# Side-chain swaps in an antibody against a DUF1488 family protein

An arginine projects from a helix of the target, a DUF1488 family protein, and the starting antibody Fv meets it with both an aspartate and a phenylalanine ring. Acidic residues run along the same helix, while a neighbouring helix offers histidine, threonine and leucine for packing.

Target: MNIYRHTFTAVCPNDAEVIVYSLEIRSPQMILVEHIKTATALIKEGYQEQIADELAERFGGDQVIKAVHQGVEIETVRLSG

Starting Fv: VH: EVQLVQSGAEVKKPGESLKISCKGSGYTSSIRKIGWVRQMPGKGLEWMGIIYFKSGIARYSPSFQGQVTISADKSITTAYLQWSSLKASDTAMYYCARLTFQIGSGEEHWGQGTLVTVSS VL: DIVMTQTPLSSPVTLGQPASISCRSSQSLSELGAEFFLYWLQQRPGQPPRLLIYEISNRASGVPDRFSGSGAGTDFTLKISRVEAEDVGVYYCMQDFQFPYTFGGGTKVEIK

Predicted complex (target, then binder):
């Protein structure tokens, strides 16, 4: 079991704010660091739940994404099953 | 095993509405995303859009934005494609697809297709 | 949008002879050292598409070893070392590097 943590940014579609996302992936399978960096870098814009769905599809495992939207901290969880 | 079963063929007239379905079965908790693909008679494949079951958010390829609605009912693991007013140019085969774009995995499932014929 | 251009549009082949299909993307499918966003699909007559190759060169389950994929950057190739009657159909490349996902225009493989 590996736990990967990564920070990236994407633009919020509602207000065009740049949002800083904290990603955690818990995976029983090895994930290459460059794949995490590439997938998150390609996310230019999106809603937090949409971003969570895309990263869950790419990497699987149990995932948590955290960000602050207009002063409210939102944690989005996606479980592999 | 995951399977995608689409609703049956449709014969419609221009201006009529239509909603076709794609139901997942088997290990449905593994189905995170369903996409819709159009194939016009004698033509290639075109991604229309995708929907994520968890968020309910649909994304559309630009040429389909505003032309169709993609929706889902998570409780029965079913995705939908719908038109409010069909055109003759909507005559095509429509596939739903679950392709795992997970890095290192080559899983894929396609529905059998739904033929939609729109003629006056 | 990433445009995927396939050549040839049609590939008539004698049974047992090789076939080669090219796919070119309008931008590199490589970012930060990752190049795993290119797929090949097969559509036999009257059937839905099926996955042949994922991540440029990996055969999907049940795909015979006469199919091979290769390429990098913007240029990708699907090869069939010895075409069999069951290989008749249309072949598509596809990218999921960025949304919208896009297909190539297709290459029809047929027996002459």

All structures and binding outcomes here are predicted rather than measured. Numbering is sequential along each chain; antibody residues carry VH or VL, and unprefixed residues belong to the target.

The arginine is R58, and its partners are VL D96 and VL F37. VH covers the acidic D53, E54 and E57, while VL lies across H35, T38 and L42. Each trial modifies the best design so far, the incumbent, and is judged against it.

## Trial 1: VH S55->K and VH I57->F

With both swaps applied, binding is predicted to fall. In CDR-H2, VH S55 hydrogen-bonds to D53 and rests against E49, while VH I57 contacts Y47 and Q50. Neither replacement can be placed reliably, so crowding by the larger side chains is only a guess.

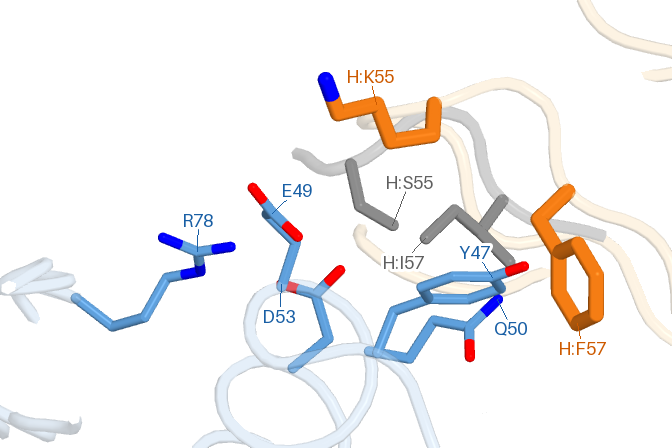
VH S55->K and VH I57->F are shown with old side chains in gray, new ones in orange and target residues, including Y47, E49, Q50 and D53, in blue. Dashes in these pictures mark polar contacts in a single prediction; the description keeps to bonds found in a majority of the models.

## Trial 2: VH K33->S and VL F36->I

Introducing this pair is expected to raise binding. VH S33 replaces the lysine's salt bridge to E57 with a hydrogen bond, and VL I36 touches H35 as the phenylalanine did. Elsewhere, VH R59 gains a salt bridge to E54, while E57 picks up packing from VH Y52 and a backbone hydrogen bond with VH Q102. Smaller side chains may let the neighbours settle, though neither swap can be credited alone. Both carry forward.

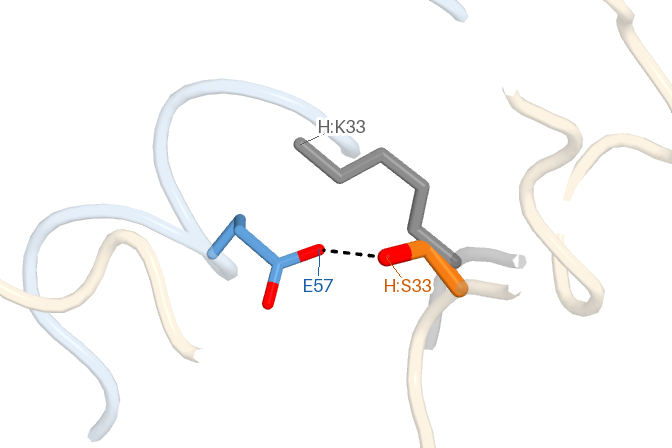
VH K33->S is shown beside target E57.

## Trial 3: VH Y52->L and VH S55->T

This variant is predicted to come out far behind the incumbent. The VH Y52 ring spans D53, E54 and E57, and VH S55 hydrogen-bonds to D53. Leucine lacks that flat surface and threonine adds a branch, but their modelled positions are too uncertain to establish a cause.

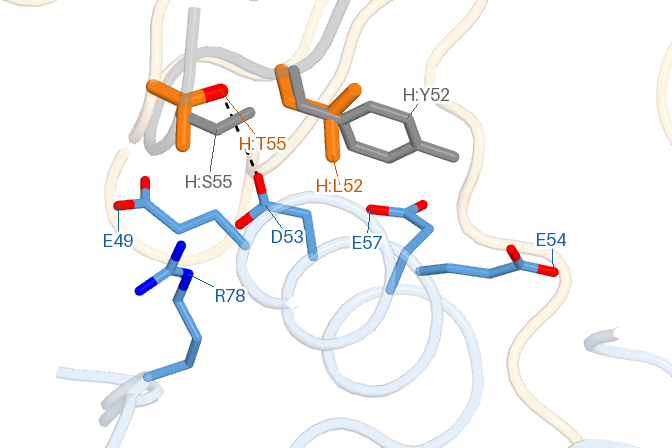
VH Y52->L and VH S55->T appear with target E49, D53, E54 and E57.

## Trial 4: VH Q102->V

With valine in this CDR-H3 position, predicted binding is maintained. VH Q102 lies against R58 and F59 and bonds to the backbone of E57, whereas valine only grazes E57 and R58. The contacts of VH S55 with E49 and VL A34 with T38 also lapse. It is unclear why these losses cost so little, and the incumbent stays.

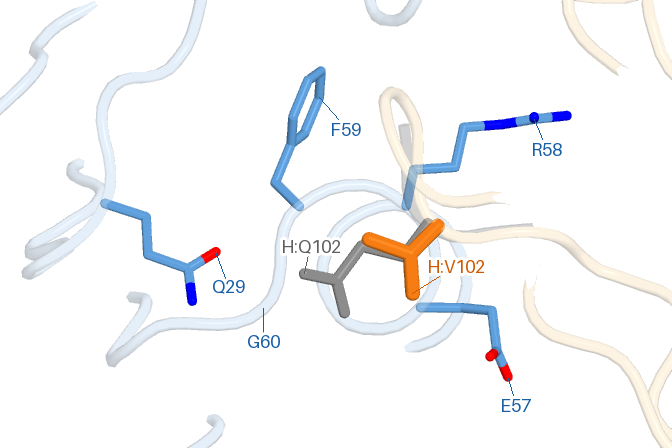
VH Q102->V is drawn with target E57, R58 and F59.

## Trial 5: VH S33->H and VH T100->L

Introducing these swaps is expected to leave binding intact. VH H33 keeps the hydrogen bond to E57 and adds packing, while VH L100, like the threonine, hardly reaches the target. VH Q102 loses its E57 bond and F59 contact, so gains and losses may cancel. Neither swap is kept.

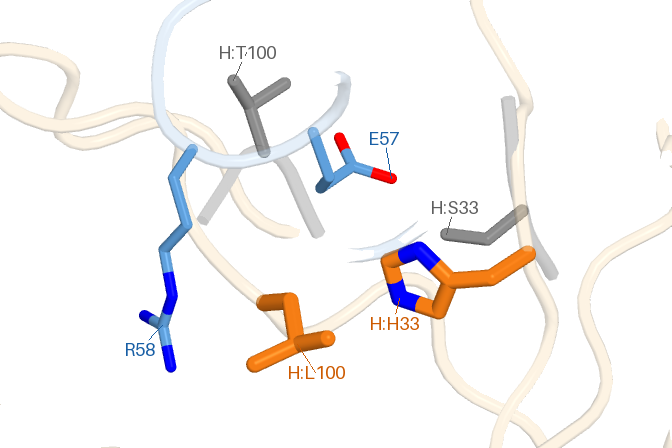
VH S33->H and VH T100->L are shown with target E57 and R58.

## Trial 6: VL F37->Y

The tyrosine variant comes out level with the incumbent in the prediction. Either ring in this CDR-L1 position sits against T38 and R58. Tyrosine gives up L42, while VL E31 picks up T38. The hydroxyl finds no evident partner, and phenylalanine stays.

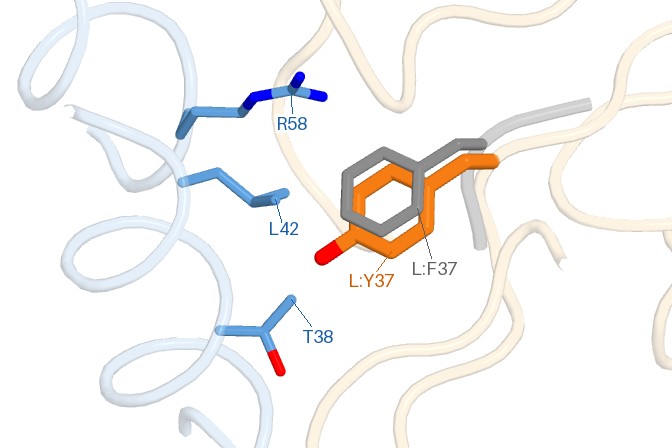
VL F37->Y appears among target T38, L42 and R58.

## Trial 7: VH Q102->H

With histidine here, modelled binding is reduced. It retains glutamine's contact with R58 but loses F59 and the E57 backbone bond. Valine gives those up too, so the more telling loss may be next door: VH I103 no longer bonds to the R58 backbone, suggesting that the ring disturbs the loop.

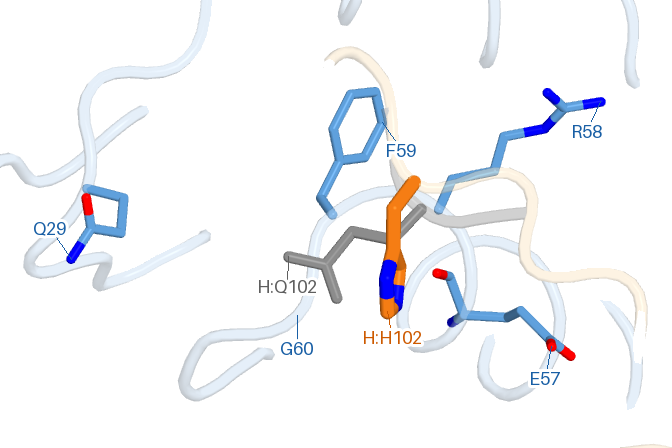
VH Q102->H is shown with target E57, R58 and F59.

## Trial 8: VL A34->V

Introducing valine is predicted to raise binding substantially. VL A34 reaches only T38, whereas VL V34 touches E34, H35 and T38, spanning a turn of helix. VL E31 also gains packing against T38 and L42, and VH R32 bonds to the A56 backbone, although CDR-H2 sheds contacts with E49, E54 and E57. The branched side chain probably fills space that alanine leaves open. This variant becomes the incumbent.

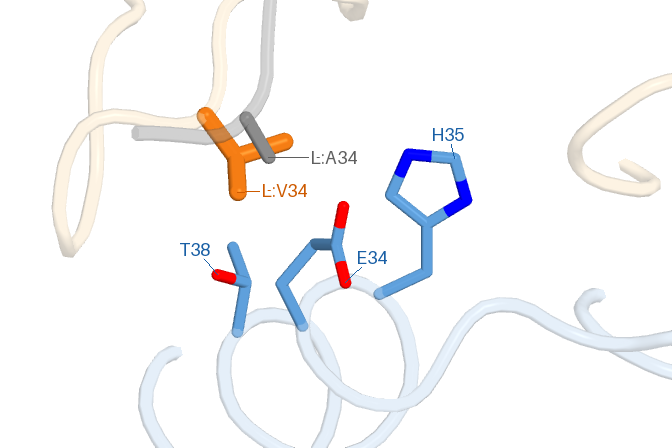
VL A34->V is drawn beside target E34, H35 and T38.

## Trial 9: VL F97->V

This swap is expected to land behind the incumbent. Both side chains contact L42 from CDR-L3, and VH Y52 even regains E57, so the contacts alone do not explain the drop. A broad ring may simply bury the leucine better.

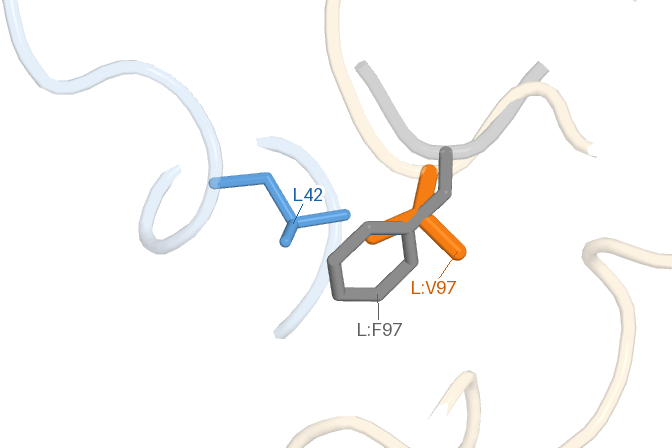
VL F97->V appears next to target L42.

## Trial 10: VH F101->N and VH I103->Q

With both CDR-H3 swaps applied, predicted binding is sharply reduced. VH I103 nestles against H35, R58 and F59 and bonds to the R58 backbone; glutamine keeps only F59. VH N101 merely brushes E57, where the phenylalanine made firm contact. VH Q102 also loses F59, and VL V34 loses H35. Polar amides seem poor substitutes for this nonpolar packing, though the two effects cannot be separated.

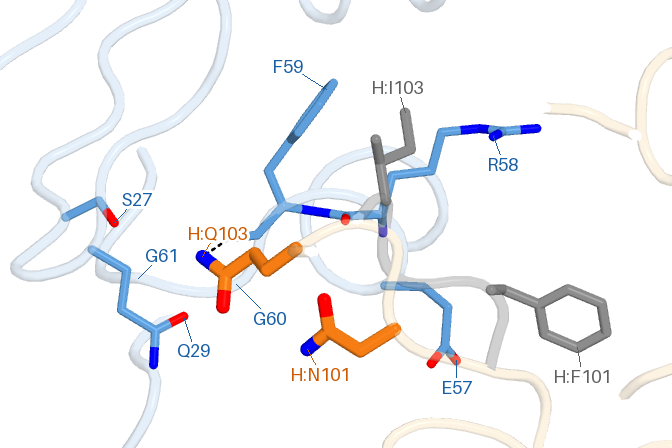
VH F101->N and VH I103->Q are shown with target E57, R58 and F59.

## Trial 11: VH R32->Q

Introducing glutamine leaves computed binding about the same. In CDR-H1, VH R32 lies along A56, E57 and G60 and bonds to the A56 backbone, while glutamine only skims these residues. Those contacts apparently contribute little, and the incumbent stands.

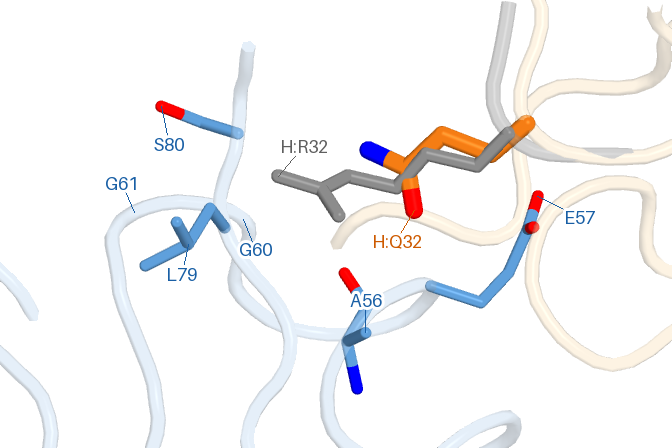
VH R32->Q is drawn with target A56, E57 and G60.

## Trial 12: VH K54->L

The leucine variant is predicted to draw level with the incumbent. It keeps the lysine's packing against R78 but loses its hydrogen bond to the L79 backbone, and VH R32 loses its bond to A56. Removing a positive charge beside R78 may offset those losses. The swap is not kept.

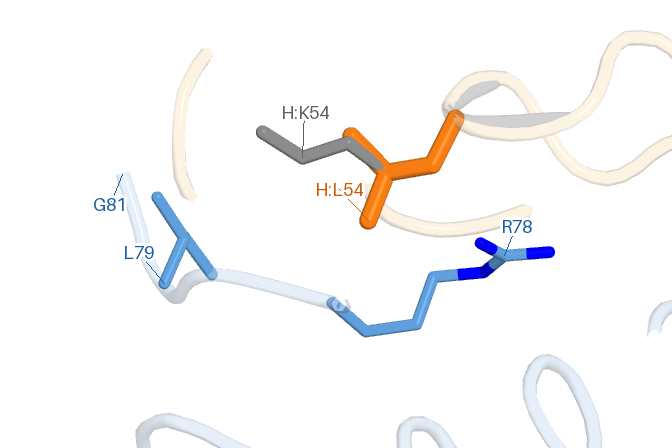
VH K54->L appears beside target R78 and L79.

## Trial 13: VH K54->A

With alanine in the same position, modelled binding is enhanced. It too keeps R78 and gives up the L79 bond. Since leucine also removes the charge without a net gain, small size probably matters here. VH A54 joins the incumbent.

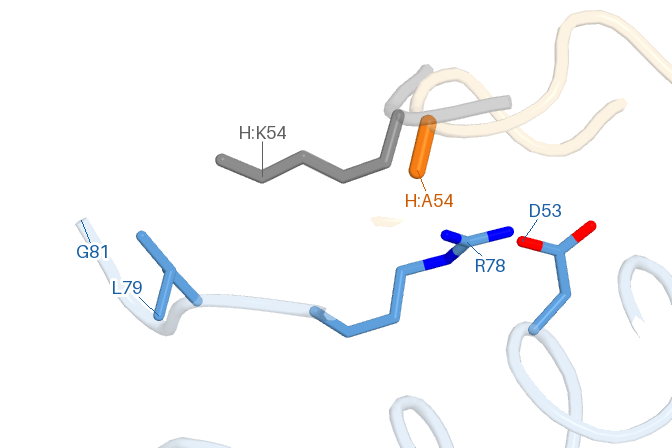
VH K54->A is shown with target D53, R78 and L79.

## Trial 14: VH F101->M

Introducing methionine is expected to leave binding essentially unchanged. In this incumbent VH F101 makes only glancing contact with E57 and R58, and methionine settles against E57. The position seems to accept either nonpolar side chain, and phenylalanine stays.

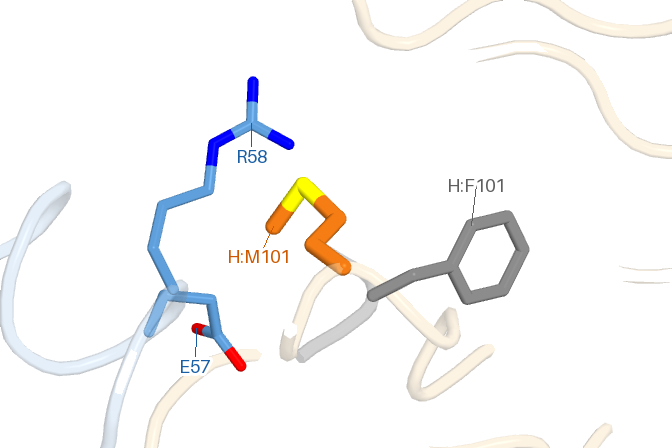
VH F101->M is drawn near target E57 and R58.

## Trial 15: VH Q102->R and VL E31->I

This pair is predicted to fall behind the incumbent. VH R102 keeps F59 but loses R58, perhaps through repulsion between the arginines. VL I31 preserves the glutamate's packing against T38, A41 and L42 but lacks its backbone hydrogen bond to T38. Either loss could be responsible.

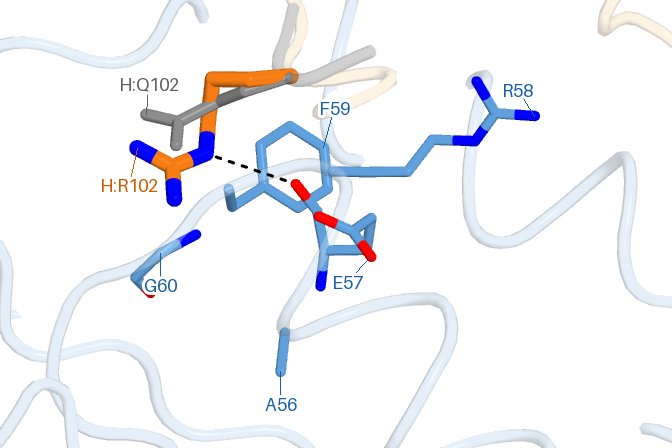
VH Q102->R appears with target E57, R58 and F59.

## The best design and what the target wants

The best design of the series carries VH K33->S, VH K54->A, VL A34->V and VL F36->I. Its interface is modelled with confidence, and it is predicted to bind far better than the start.

Final Fv: VH: EVQLVQSGAEVKKPGESLKISCKGSGYTSSIRSIGWVRQMPGKGLEWMGIIYFASGIARYSPSFQGQVTISADKSITTAYLQWSSLKASDTAMYYCARLTFQIGSGEEHWGQGTLVTVSS VL: DIVMTQTPLSSPVTLGQPASISCRSSQSLSELGVEIFLYWLQQRPGQPPRLLIYEISNRASGVPDRFSGSGAGTDFTLKISRVEAEDVGVYYCMQDFQFPYTFGGGTKVEIK

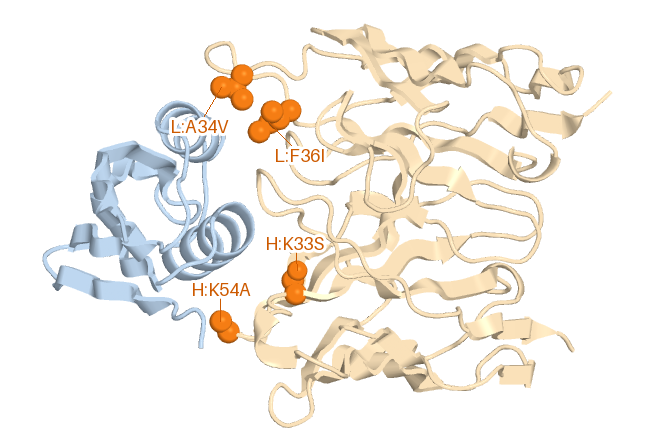
The whole final complex shows the target in pale blue and the antibody in pale orange, with side chains that differ from the start as orange spheres.

Around R58, the predictions favor a design with a salt bridge from VL D96, an aromatic ring at VL 37, and nonpolar packing plus a backbone hydrogen bond from VH I103, though the aspartate itself is never varied. On the neighbouring helix they favor enough hydrophobic bulk to cover the surface: valine over alanine at VL 34, against E34, H35 and T38, and phenylalanine over valine at VL 97, against L42.

Along the acidic helix, the favored arrangement has VH Y52 and VH S55 on D53, VH R59 paired with E54, and serine or histidine at VH 33 hydrogen-bonding to E57. Beside R78, a small neutral residue at VH 54 fares best. VH 32 accepts glutamine, VH 101 methionine and VH 102 valine with little predicted change.

The predictions argue against histidine at VH 102. On the less specific evidence of paired swaps, they also discourage arginine there, bulkier residues at VH 55 and VH 57, loss of the VH Y52 ring, and polar replacements for the hydrophobic residues of CDR-H3.